The target was bacterial acyl carrier protein: MSSELRDKIIQFIYDEYVDDGTEVDDNTPLISSGLVDSFSMVSLKMYLEQEFEIEIDDDEASTEEFETVSRIQSLVNRKLQERQ

The starting design was a 94-residue minibinder: NEFNVSEEELKARRKVVKRLMKEVLARKGGDPEDMKLLAYLKVAFRMGIPSERVEKVIEKLAKDPDLKEVVKVVAKLAPSEKFAELIRKVLEQQ

Computed backbone of the complex, before any changes:
């Protein structure tokens, strides 16, 4: 079920990047809002690759792909399906 | 969890590391390279992942005394022995 993957991603975002009471849901802007700054995109990529045992290319780790939890979830699901 | 460490304790340790990194960056003026290296170490600490990339990040951080102290705290708080051993090994070589 994709809700488990979503919950893991949201919890990671809260744990690592949210210092105040900012609410994060599936559509909260992460990169453009400054919640996850561009210096942190490498560490976010590393988390996703290790947590879900996938490989994300550098050109896939873009501000557009990481902008929301929903987009990150879609990317992860796509990479999981490619492991055939 | 590993070795008696509760999820609440792990969460508390991550908060300590996060706060320490913010404090050090504020003192040092927020150098973008330092921010990038510390962000990487923070996530590696959470995941407990020893790797060649982590070793290089630690080596770079250890060259600055203020950042080296952060690395030492991360090693003390790490719940993964493999990760802690990697840090200690790198620090001994510095």
């Amino acid at each position: 079920m994709s809700s488990e993957l979503r919950d893991k991603i949201i919890q990671f975002i809260y744990d690592e990047y949210v210092d105040d009471g900012t609410e994060v849901d599936d559509n909260t802007p992460l990169i453009s809002s400054g919640l996850v700054d561009s210096f942190s995109m490498v560490s976010l990529k590393m988390y996703l690759e290790q947590e879900f045992e996938i490989e994300i290319d550098d050109d896939e780790a873009s501000t557009e792909e990481f902008e929301t939890v929903s987009r990150i979830q879609s990317l992860v699901n796509r990479k999981l399906q490619e492991r055939q | 969890n590993e070795f008696n460490v509760s999820e609440e304790e792990l969460k508390a340790r991550r908060k300590v590391v996060k706060r320490l990194m913010k404090e050090v960056l504020a003192r040092k003026g927020g150098d973008p390279e330092d921010m990038k290296l510390l962000a990487y170490l923070k996530v590696a600490f959470r995941m407990g992942i020893p790797s060649e990339r982590v070793e290089k990040v630690i080596e770079k951080l250890a060259k600055d005394p203020d950042l080296k102290e952060v690395v030492k705290v991360v090693a003390k708080l790490a719940p993964s022995e493999k990760f802690a051993e990697l840090i200690r090994k790198v620090l001994e070589q510095q």

The site on the target combined an acidic stretch (Asp15, Glu16, Asp19) with a largely hydrophobic face (Phe12, Phe39, Val42, Met46, Tyr47). The binder's first helix met the acids with basic side chains, while its second lay across the hydrophobic face and added salt bridges through Lys42 and Arg46. All structures and binding outcomes here were computational predictions, and none was measured. Each step applied one or more swaps to the reference, the best binder design up to that point.

## Step 1: M47P and L67K

Binder Met47, in helix 2, rested against target Tyr47, while Leu67, in helix 4, had no lasting target contact. Computed binding went down, and no reliable complex was predicted. Proline may have disturbed the helix end, although the swaps were not tested separately.

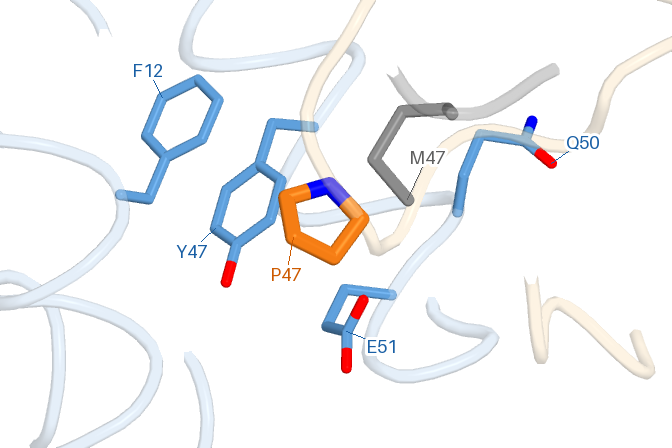
M47P is overlaid on the earlier pose near target Tyr47 and Gln50, with the old side chain gray, the new one orange and target residues blue. Dashes in these pictures mark polar contacts in a single prediction; the text goes by what most predictions agree on, which may be fewer bonds.

## Step 2: P32F

Binder Pro32, early in helix 2, touched target Phe39. The swap was predicted to be deleterious and left the binder's placement uncertain. In this reference, a bulky ring may have fitted poorly beside Phe39.

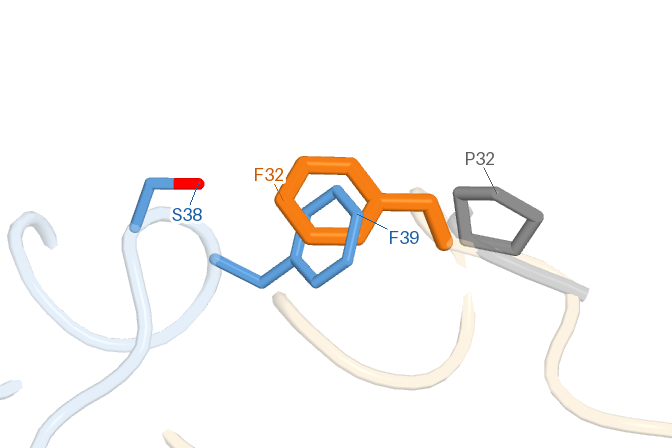
P32F is overlaid on the earlier pose beside target Ser38 and Phe39.

## Step 3: Y40L

On helix 2, binder Tyr40 covered target Val42 and Met46. Leucine lowered computed binding, and no dependable arrangement emerged. This hydrophobic patch may prefer the broad surface of an aromatic ring.

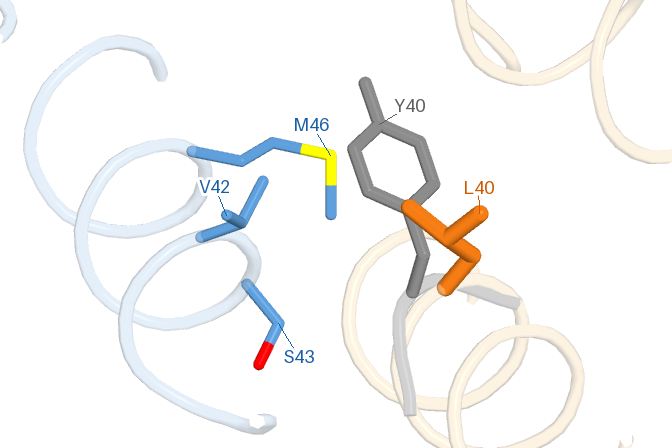
Y40L is overlaid on the earlier pose near target Val42 and Met46.

## Step 4: A39L and R46Y

In helix 2, binder Ala39 grazed target Ser40 and Ser43, while Arg46 lay against target Phe12 and formed salt bridges with Asp15 and Glu16. The pair was predicted to be deleterious. The complex became uncertain, perhaps through crowding at position 39, lost charge pairing at 46, or both.

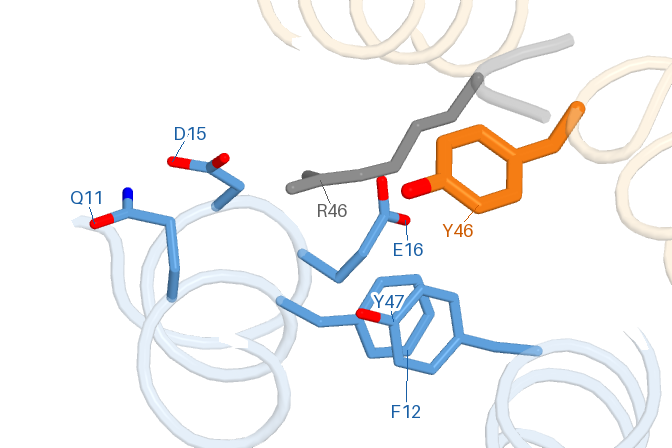
R46Y is shown with target Phe12, Asp15 and Glu16.

## Step 5: Y40W, V43L and M47V

Along helix 2, binder Tyr40 touched target Val42 and Met46; binder Val43 touched Phe12, Ser43, Met46 and Tyr47; and binder Met47 touched Tyr47. Computed binding held about level, so the starting design remained the reference.

Trp40 kept target Met46, Leu43 met Met46, Tyr47 and Gln50, and Val47 made no stable contact. Gains elsewhere, including binder Met35 against target Val42, may have offset the losses.

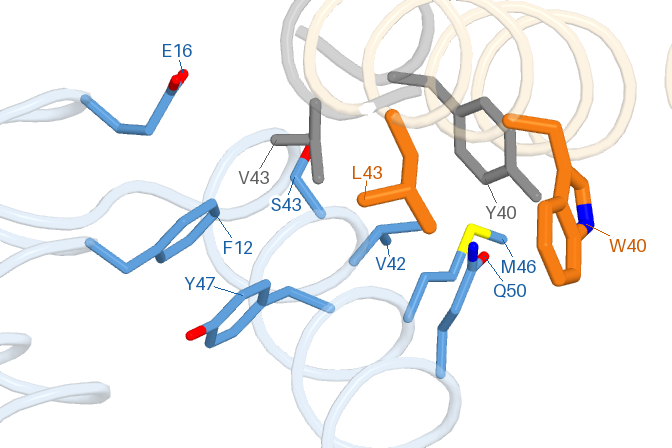
V43L and Y40W appear with target Val42, Met46, Tyr47 and Gln50.

## Step 6: K42Y

Binder Lys42, in helix 2, formed a salt bridge with target Glu16 and hydrogen-bonded to its backbone. Computed binding went up sharply, and the variant became the reference.

Tyr42 both packed against Glu16 and hydrogen-bonded to it, while binder Lys18 took over the salt bridge and backbone bond. Binder Met35 also reached target Val42. The ring probably added packing at little cost because another lysine could pair with the acid.

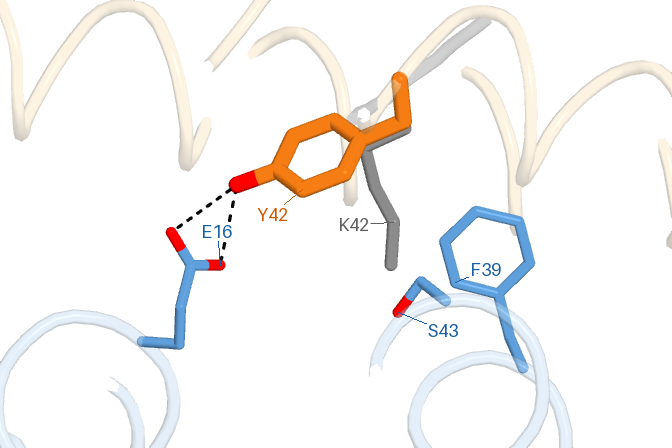
K42Y is shown near target Glu16, Phe39 and Ser43, with the old binder overlaid on the new pose.

## Step 7: K22H and A39Q

Binder Lys22, in helix 1, now paired with target Asp37 and leaned on Phe39. Binder Ala39 nestled among target Phe39, Val42, Ser43 and Met46. Together the swaps reduced computed binding.

His22 replaced the salt bridge with a hydrogen bond, and Gln39 kept only Phe39 and Val42. Among other shifts, binder Lys36 lost its salt bridge to target Asp58. Weaker charge pairing or extra bulk could have been responsible.

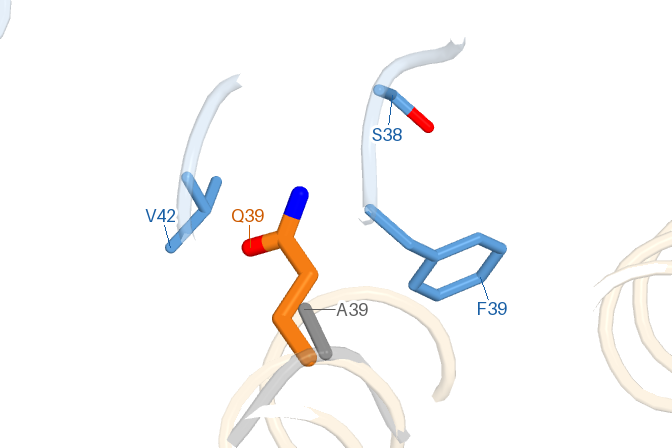
A39Q is shown near target Phe39 and Val42, with the old binder overlaid on the new pose.

## Step 8: R46E

Binder Arg46 bridged target Asp15 and Glu16 and touched Phe12. Reversing its charge was predicted to be strongly deleterious. No credible complex remained, plausibly because glutamate repelled the acids that arginine had attracted.

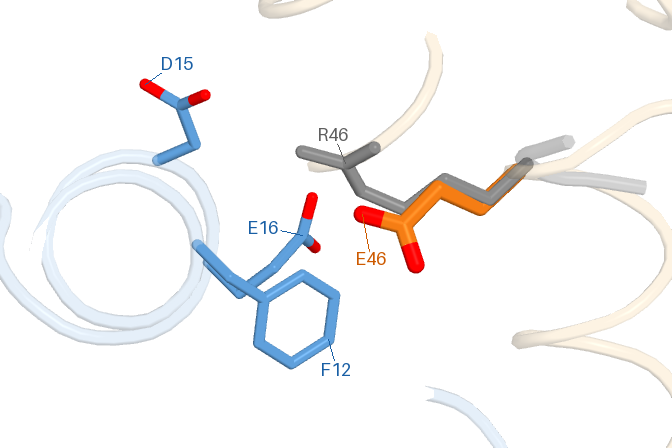
R46E appears beside target Phe12, Asp15 and Glu16.

## Step 9: L25W

Binder Leu25, in helix 1, lay against target Phe39. The swap was predicted to be neutral and was not kept. Trp25 had no persistent target contact, suggesting that this piece of packing was dispensable.

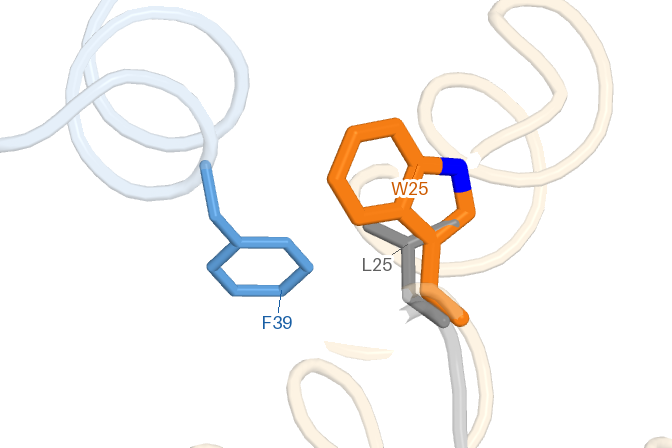
L25W is shown with target Phe39.

## Step 10: F45G

Binder Phe45 sat in helix 2 without consistently touching the target. With glycine, computed binding went up, and the swap joined the reference. Gly45 made no steady contact either, but binder Lys36 gained packing against target Met46. Removing the ring may have let the helix settle differently, though the contacts did not establish a cause.

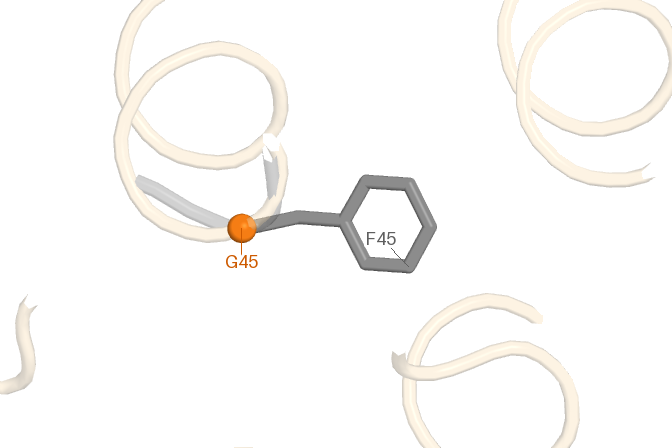
F45G is shown with no target residue close enough to draw.

## Step 11: A39E

Binder Ala39 was surrounded by target Phe39, Val42, Ser43 and Met46. Computed binding fell steeply, and the binder could not be placed reliably. This snug, mostly nonpolar spot probably suited neither bulk nor charge, consistent with the earlier leucine and glutamine variants.

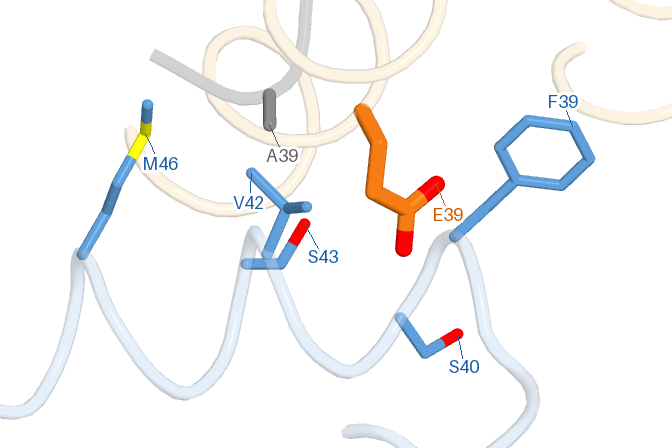
A39E appears among target Phe39, Val42, Ser43 and Met46.

## Step 12: Y42R

Binder Tyr42 packed against and hydrogen-bonded to target Glu16. Arginine was predicted to be highly deleterious.

Arg42 formed a salt bridge with Glu16, but binder Lys18 switched from that acid to Asp19, and binder Lys15 and Lys22 lost their bridges to target Asp19 and Asp37. Like the original lysine, arginine may have competed with Lys18 for Glu16.

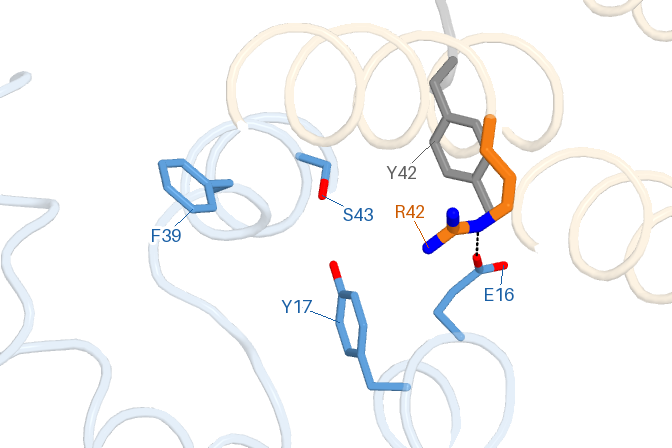
Y42R is shown with target Glu16, Tyr17 and Phe39.

## Step 13: K22Q and L38E

Binder Lys22 paired with target Asp37 and touched Phe39, which binder Leu38, in helix 2, only brushed. A large drop in computed binding followed, with no trustworthy complex. Both swaps made the binder less positive against an acidic target, a plausible cause, but their shares were unresolved.

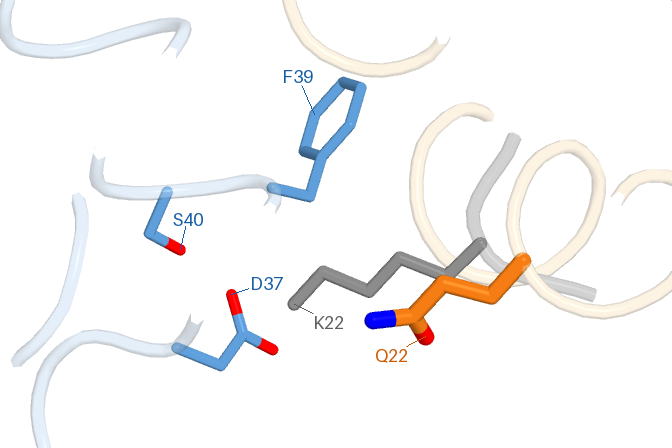
K22Q is overlaid on the earlier pose near target Asp37 and Phe39.

## Step 14: K11H

Binder Lys11, in helix 1, skimmed target Asp15, Val18 and Asp19. Computed binding was essentially unchanged, and lysine stayed. His11 hydrogen-bonded to Asp19 and the Asp15 backbone, but such bonds may have merely replaced bonds to water.

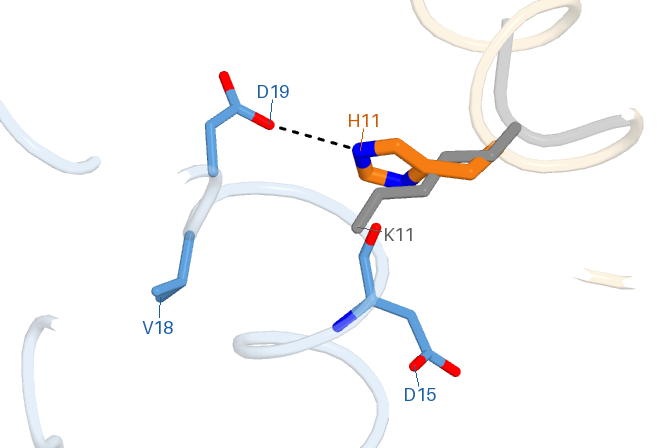
K11H appears with target Asp15, Val18 and Asp19.

## Step 15: E8A and A78S

Neither binder Glu8, in helix 1, nor Ala78, in a loop, had a stable target contact. The pair was predicted to be beneficial and was carried forward. The new residues also stayed off the interface, while binder Arg46 gained packing against target Glu16. Removing a negative charge might have eased long-range repulsion, but neither swap was isolated.

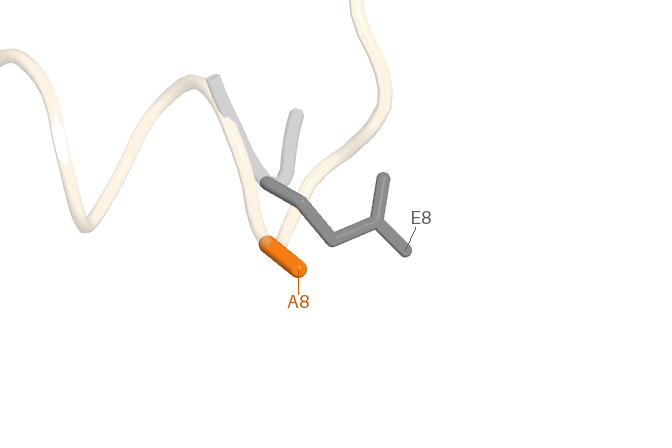
E8A is shown with no target residue near enough to include.

## Step 16: K18R, P32F and P50V

Binder Lys18, in helix 1, held target Glu16 through a salt bridge and a backbone hydrogen bond. Binder Pro32 by now lacked a steady target contact, as did Pro50, in a loop. Computed binding rose, and all three swaps entered the reference.

Arg18 preserved both interactions, Phe32 packed against target Asp58, and Val50 stayed clear. P32F alone had been predicted deleterious in step 2, so either its surroundings had changed its effect or the accompanying swaps outweighed it.

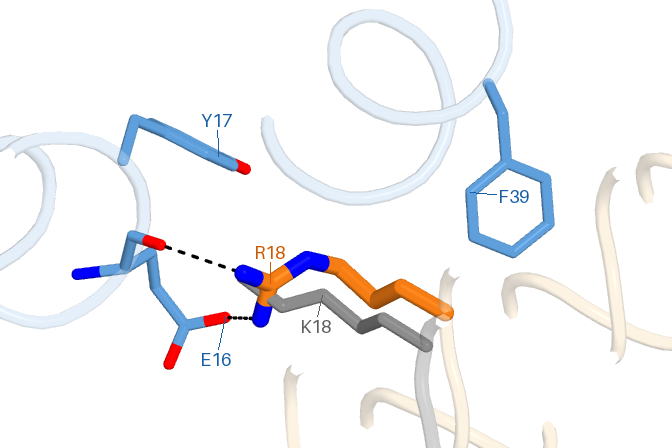
K18R is shown beside target Glu16, Tyr17 and Phe39.

## Step 17: I49T

Binder Ile49, in the loop after helix 2, rested on target Gln50. Threonine brought computed binding down and was not kept. It scarcely reached Gln50, suggesting that the larger nonpolar side chain had supplied useful packing.

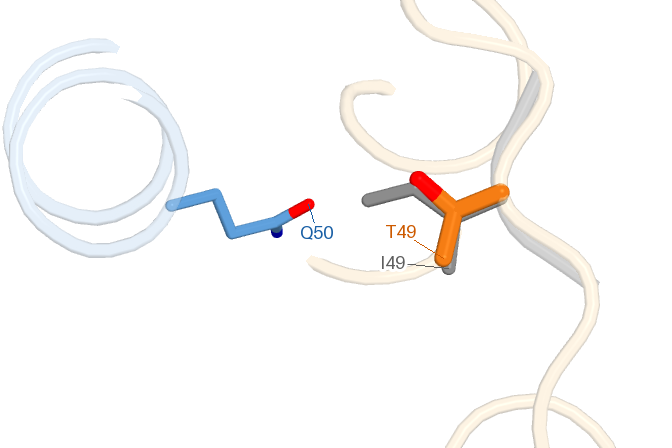
I49T appears with target Gln50.

## The resulting design

The best design carried E8A, K18R, P32F, K42Y, F45G, P50V and A78S: NEFNVSEAELKARRKVVRRLMKEVLARKGGDFEDMKLLAYLYVAGRMGIVSERVEKVIEKLAKDPDLKEVVKVVAKLSPSEKFAELIRKVLEQQ

Its computed binding was far above that of the start, and its interface was predicted with confidence.

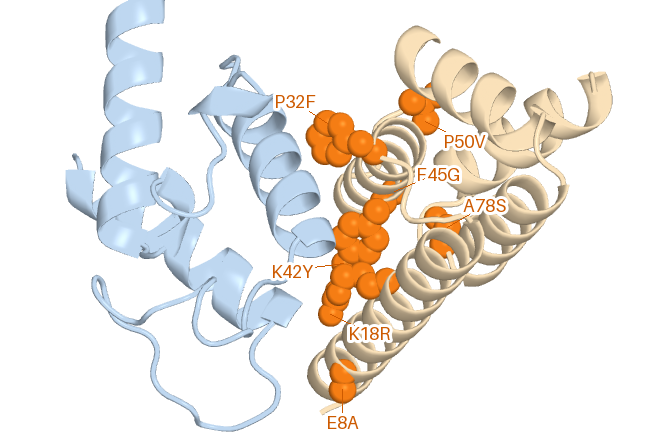
The final complex shows the target in pale blue, the binder in pale orange and the changed side chains as orange spheres.

The predictions favored basic binder residues facing the target's acids: Arg14 and Arg18 at Glu16, Lys15 at Asp19, Lys22 at Asp37, Lys36 at Asp58, and Arg46 at Asp15 and Glu16. Position 42 was the exception, where tyrosine, which can both pack and hydrogen-bond, was much preferred to lysine or arginine.

Against the hydrophobic face, they favored a small binder residue at 39, an aromatic ring at 40 over target Met46, and a sizeable nonpolar side chain at 49 beside target Gln50. Binder Met21, Leu25 and Met35 covered target Phe39, while Val43 and Met47 met target Tyr47. The predictions argued most strongly against an acid at 39 or 46 and a positive charge at 42. On the weaker evidence of combined swaps, they also disfavored bulk at 39, proline at 47, an acid at 38 and loss of the charge at 22.